Side-chain swaps in a minibinder modelled against 3-hydroxyacyl-ACP dehydratase

The starting design is a mostly helical, 80-residue minibinder set against a helix, loops and a strand of 3-hydroxyacyl-ACP dehydratase from Campylobacterota. All structures and outcomes here are computed, and none rests on a binding measurement.

Target: MTNILTDGLYEIISLDKEAVELQLSDASHPVFKAHFENNPLLPGFLQLDIIAEILDKEVEAIINTKFMKPILPGMCIKYLLSKTKRGQRVQIFDRESNTVSDMRISWQDR

Starting design: SEEELYRKIEEVVREASRRYGLSEREARELKEALLHLGFGAAKFPGEELEVPRELSPLVLEVLREIFRELIAISERRARQ

This is the structural model for those sequences.
């Protein structure tokens, strides 16, 4: 079932086998409006839900995560996907090629 | 403040644990997920999330339901 949280949250700029570039919604999107401390950022689980939706996969487990910079409304971000022994590494970069997130997960088998 | 965030997270985890029948381990997983995957804005990035065990699909789905509820509440209040 499509994750309603991601509806209208991003647009695909480019899609490749190992790389995806996205334009994020502005701050009017419900995800950015719904926060406890008026701090509109893209939650870590949604960073993964977005790429899972694009690849038509489901996250089985989150092995570890590292967040270096917050992902803000209106940002353009680039996902870099690489395989790991236990599953998938997901790195996210901003327009200036700074790493903003680095996550390791496993996908559900079908 | 950071203390208010932690207090709110504890409240949310307690309510979710009761509603979804979470074990103590699952409740601890949800707390970590809310802090680092949901509300990580209060903690500056650059640290690896140290999770003793992998986060399960159940906990991830509960996390999603919490955000859906927060959005629904926000939208209802906006209509008033």
């Amino acid at each position: 079932m499509t994750n309603i949280l991601t509806d209208g949250l991003y647009e695909i700029i480019s899609l490749d086998k190992e790389a995806v570039e996205l334009q994020l919604s502005d701050a009017s999107h419900p995800v950015f409006k719904a926060h406890f401390e008026n701090n509109p950022l893209l939650p870590g689980f949604l960073q993964l839900d977005i790429i899972a939706e694009i690849l038509d996969k489901e996250v089985e487990a989150i092995i570890n995560t590292k967040f270096m910079k917050p992902i803000l409304p209106g940002m353009c971000i680039k996902y870099l996907l690489s395989k790991t022994k236990r599953g998938q590494r997901v790195q996210i970069f901003d327009r200036e090629s700074n790493t903003v997130s680095d996550m390791r997960i496993s996908w559900q088998d079908r | 403040s950071e203390e208010e965030l932690y207090r709110k997270i504890e409240e949310v985890v307690r309510e979710a644990s009761r509603r979804y029948g979470l074990s103590e381990r699952e409740a601890r997983e949800l707390k970590e997920a809310l802090l680092h995957l949901g509300f990580g804005a209060a903690k500056f990035p650059g640290e690896e999330l140290e999770v003793p065990r992998e986060l399960s699909p159940l906990v991830l789905e509960v996390l999603r339901e919490i955000f859906r509820e927060l959005i629904a509440i926000s939208e209802r209040r906006a209509r008033q």

Binder L5 and K8 (first helix), F39 (second) and L70 (third) surround target F36. Binder L37 hydrogen-bonds backbone to backbone with target G44 and F45. Along the third helix, binder L63, R64 and F67 cover target F45, and R64 forms a salt bridge with target D49. Each step swaps binder residues in the reference, the best design so far.

Step 1, H36N in the second helix, leaves predicted binding essentially unchanged. Both side chains only graze target F67, and the starting design remains the reference.

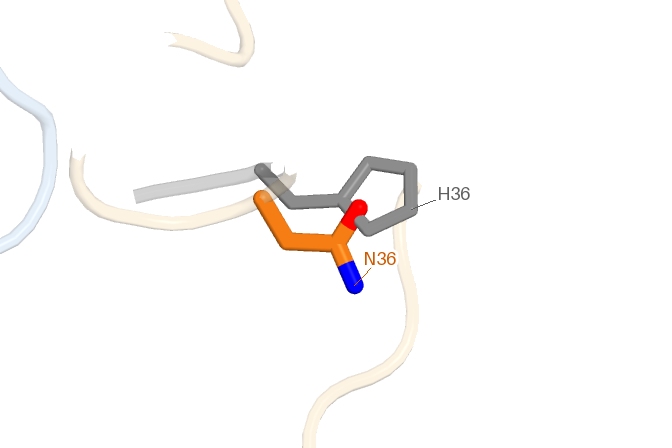
H36N, with the old side chain gray and the new orange; target residues, blue in close-ups, are too distant to appear. Dashes in these pictures mark polar contacts in a single prediction; some don't hold up in repeat predictions, and the text doesn't count them.

Step 2, L49M in the binder's strand, has a neutral predicted effect and is dropped. Leucine brushes target T65, while methionine pairs with target F67 through the backbone, a bond that needs no particular side chain.

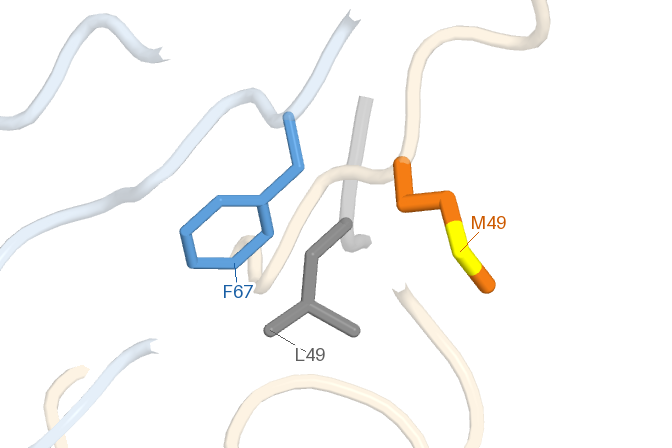
L49M beside target F67, with the old binder laid onto the new pose.

Step 3 combines V12F in the first helix with P45A in a loop, giving a better predicted binder that becomes the reference. Valine only skims target F36, whereas phenylalanine packs against it, plausibly a favorable meeting of aromatic rings. Binder position 45 stays at the fringe of target P70. Neither swap is tested alone.

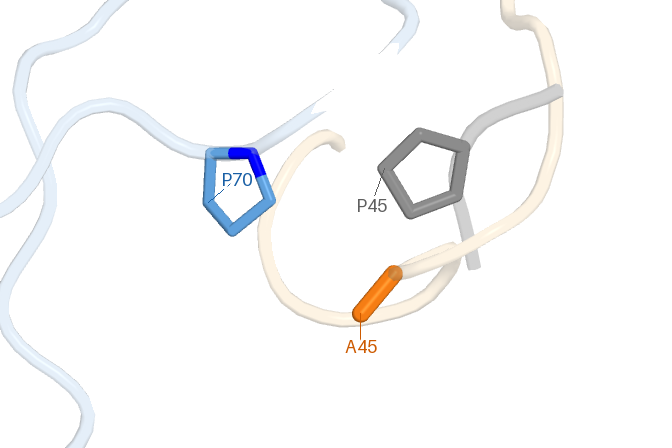
P45A near target P70, with the old binder laid onto the new pose.

Step 4 pairs A45H with R64L, and predicted binding is far weaker. The reference arginine touches target L5 and F45 and pairs with D49, while the alanine grazes target P70. The variant cannot be placed reliably, so contacts cannot explain the loss. Both swaps are discarded.

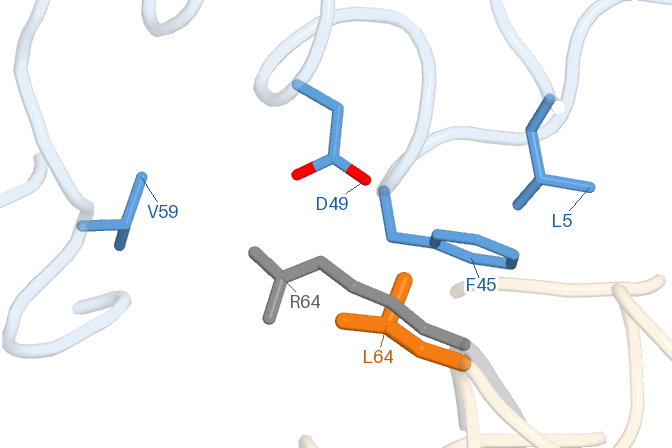
R64L with target L5, F45, D49 and V59.

Step 5, S74H in the third helix, makes little difference to predicted binding and is not kept. Histidine extends serine's contact with target A34 to K33, while binder S1 loses a backbone hydrogen bond to target E37.

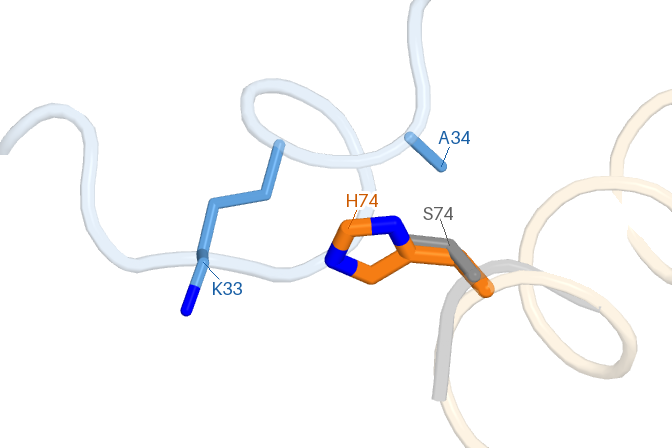
S74H with target K33 and A34.

Step 6, P57V in the third helix, gives a far better predicted binder and a new reference. Proline rests on target E60, yet valine only skirts target V59, E60 and Q108. The pose shifts, bringing binder E2, L37 and A41 against target F36, F45 and K69, respectively, while binder E48 leaves target K66. Removing proline's backbone constraint may let the binder settle differently.

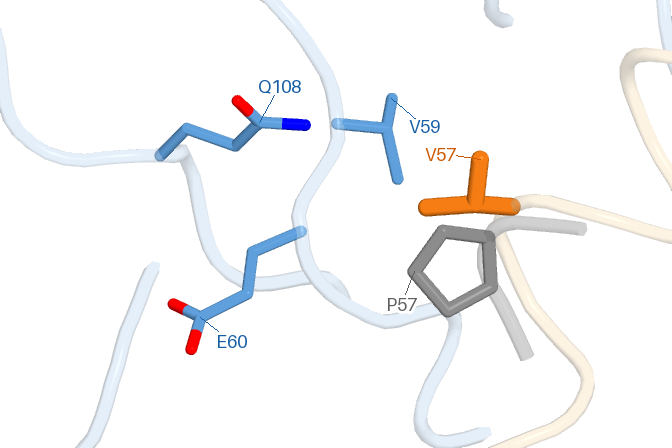
P57V with target V59, E60 and Q108.

Step 7 introduces F39E, E47D, L63V and R64G, and the predicted effect is negative. Binder position 39 trades packing on target F36 for a hydrogen bond to H35, and loop position 47 stays peripheral. Valine still reaches target F45, but glycine gives up arginine's packing and salt bridge. The cost cannot be assigned to one swap, and none is kept.

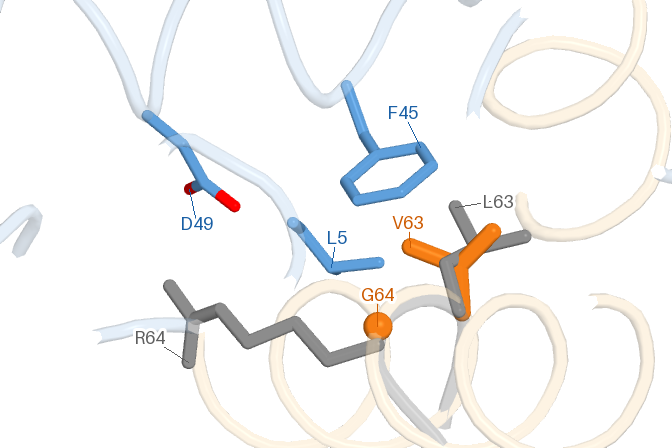
R64G and L63V with target L5, F45 and D49.

Step 8 makes S1R, F39L, L49W and L63Y, yielding a much poorer predicted binder that is set aside. Binder position 1 remains marginal, and the other three retain their contacts with target F36, T65 and F45, respectively. Tryptophan or tyrosine may be too bulky, but the contacts offer no clear explanation.

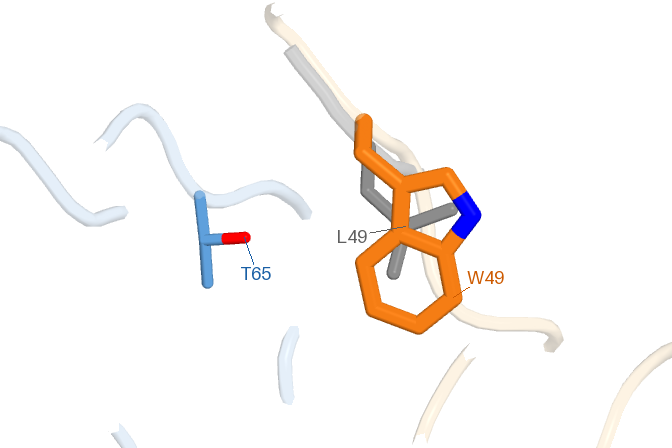
L49W beside target T65.

Step 9 brings together K8L, G38S, E61R and S74H; predicted binding is stronger, and all four enter the reference. Binder positions 8 and 61 have no lasting target contact before or after. S38 gains a backbone hydrogen bond to target H35, H74 again reaches target K33, and binder L70 and I71 close onto target A34. Since S74H alone was neutral earlier, the gain may involve the other swaps or the shifted pose.

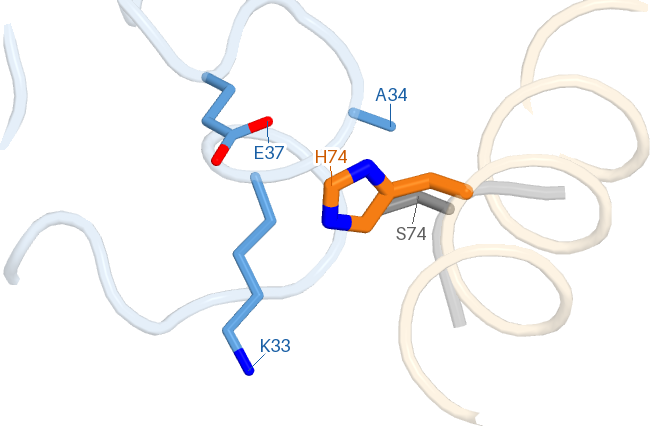
S74H with target K33, A34 and E37.

Step 10, I71L in the third helix, is neither a better nor a poorer predicted binder, and the reference stands. Leucine keeps isoleucine's contacts with target P30, V31 and A34 and adds L5, suggesting that either shape suits this nonpolar patch.

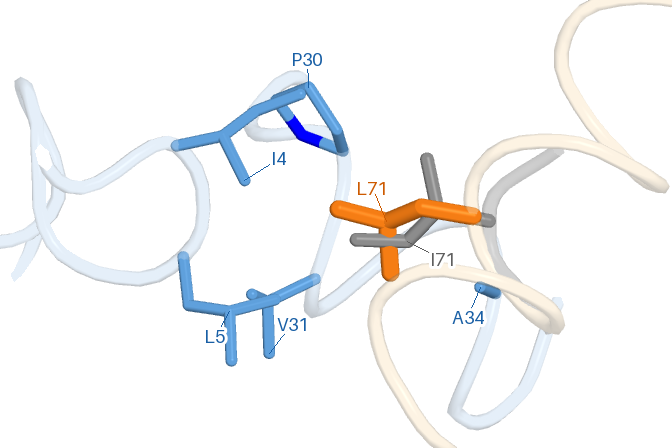
I71L with target I4, L5, P30, V31 and A34.

Step 11 applies S38G, A42R, A45P and V57R, with a neutral predicted effect, and none is retained. Binder G38 keeps the bond to target H35, and position 45 stays marginal. R42 reaches target N39 and L41, where alanine only brushed L41. R57 adds a salt bridge to target E60 and a hydrogen bond to Q108, gains perhaps offset by the cost of removing water from charged groups.

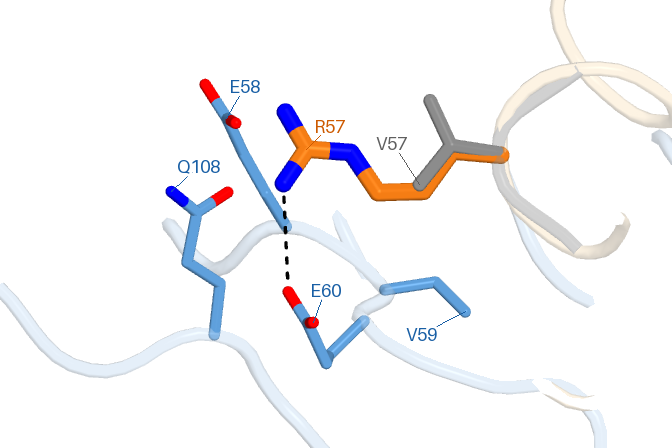
V57R with target E58, V59, E60 and Q108.

With V57E in step 12, predicted binding again holds level, so valine stays. Glutamate turns a glancing contact with target Q108 into a hydrogen bond, while binder R53 and S56 lose packing on target A61 and I62. Tolerance of either charge suggests that step 6 owed more to losing proline than to gaining valine.

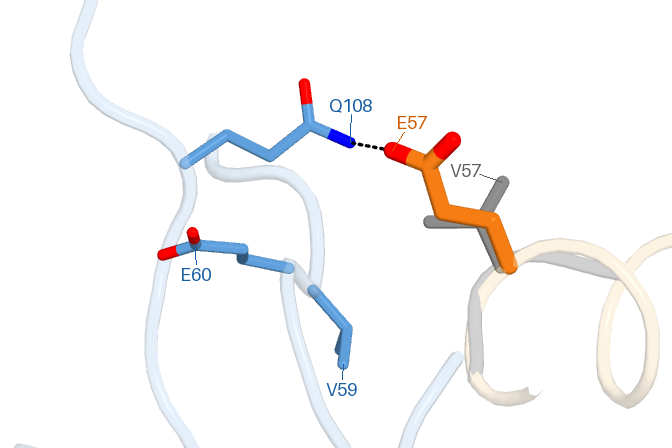
V57E with target V59, E60 and Q108.

Step 13 combines A41V, F44M, F67V and E75D, and predicted binding is weaker. Binder V41 keeps target K69 and P70 but loses F67 and M68. Binder V67 holds target L5 and F45 without the ring's reach to H35 and P43. Binder positions 44 and 75 lose only faint contacts. Reduced packing is a plausible cause, and the set is dropped.

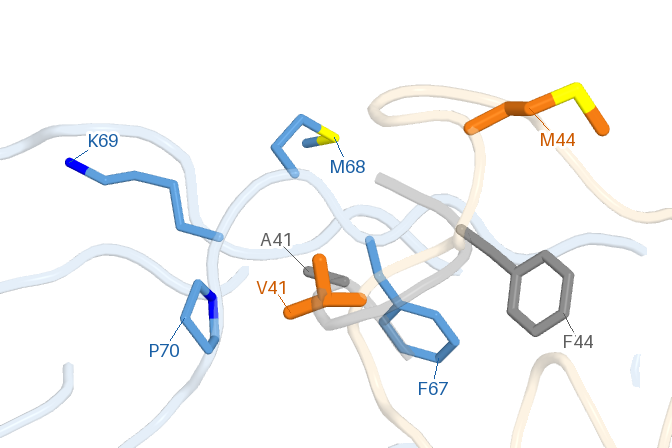
A41V and F44M with target F67, M68, K69 and P70.

Step 14 places L37V and S38I in the second helix; the predicted effect is strongly negative, and neither is kept. Valine loses leucine's backbone bond to target F45 and its packing on target F67, while isoleucine loses the bond to target H35. Side chains that branch next to the backbone may hinder its close approach here.

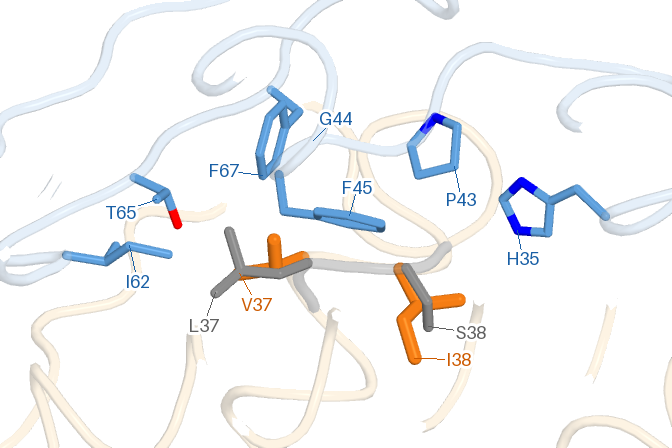
L37V and S38I with target H35, P43, G44, F45, I62, T65 and F67.

Step 15, R64A, leaves predicted binding about where it was, and the reference is unchanged. Alanine gives up the salt bridge to target D49 and firm contact with target L5. The arginine thus appears dispensable here, so its removal alone probably does not explain steps 4 and 7.

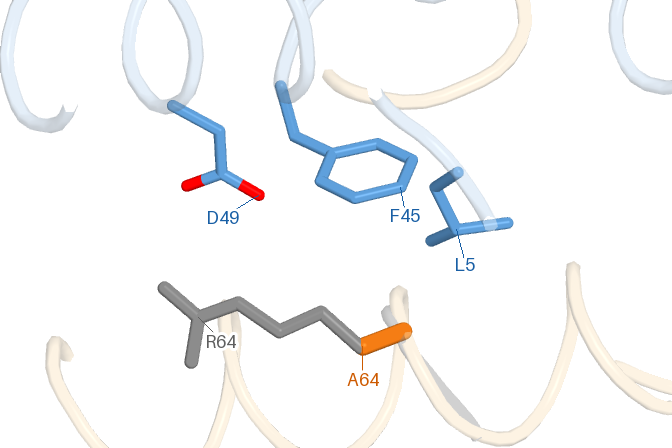
R64A with target L5, F45 and D49.

Step 16, F39I, is an equally good predicted binder and is not adopted. Isoleucine leaves target F36 and merely brushes H35 and L41. Other binder residues beside target F36 may make the ring redundant.

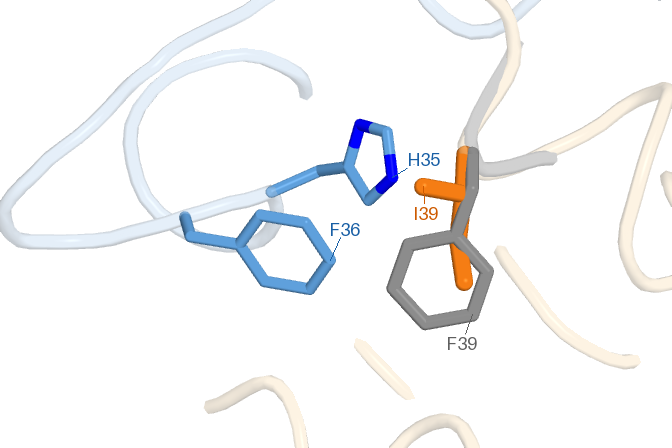
F39I with target H35 and F36.

Step 17 pairs L63Y with F67P, and predicted binding is much weaker, so both are rejected. Tyrosine spreads from target F45 to D49 and I62, but proline keeps only target L5, losing H35, P43 and F45. Proline probably also distorts the third helix, though the swaps are not separated.

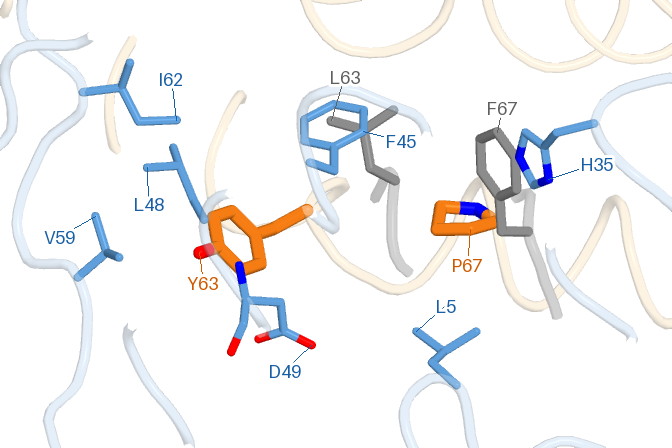
F67P and L63Y with target L5, H35, F45, L48, D49, V59 and I62.

The best design is the step 9 reference, carrying K8L, V12F, G38S, P45A, P57V, E61R and S74H. It is a far better predicted binder than the start, and its interface is modelled with confidence.

Final design: SEEELYRLIEEFVREASRRYGLSEREARELKEALLHLSFGAAKFAGEELEVPRELSVLVLRVLREIFRELIAIHERRARQ

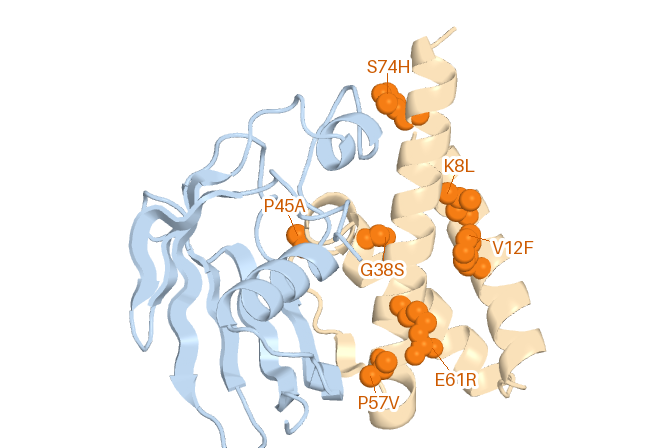
The final complex, with the target pale blue, the binder pale orange and side chains that differ from the start as orange spheres.

The predictions favor nonpolar cover over target F45 and its neighbors, supplied by leucine at binder positions 37 and 63 and phenylalanine at 67. They also favor a small residue at binder 38, allowing backbone bonding near target H35 and G44, and alanine at binder 41 against target residues 67 to 70. These preferences are inferred from grouped swaps. In the model, binder G46 and L49 add backbone bonds to target F67 and T65, and binder E2, L5 and F39 enclose target F36. Either isoleucine or leucine serves at binder 71.

The clearest predicted gain comes from replacing proline at binder 57, where valine, glutamate and arginine all appear acceptable. Added polar contacts there bring no further predicted benefit, and the salt bridge to target D49 seems optional. The predictions argue against combinations that put tyrosine at binder 63, valine or proline at 67, or valine and isoleucine at 37 and 38.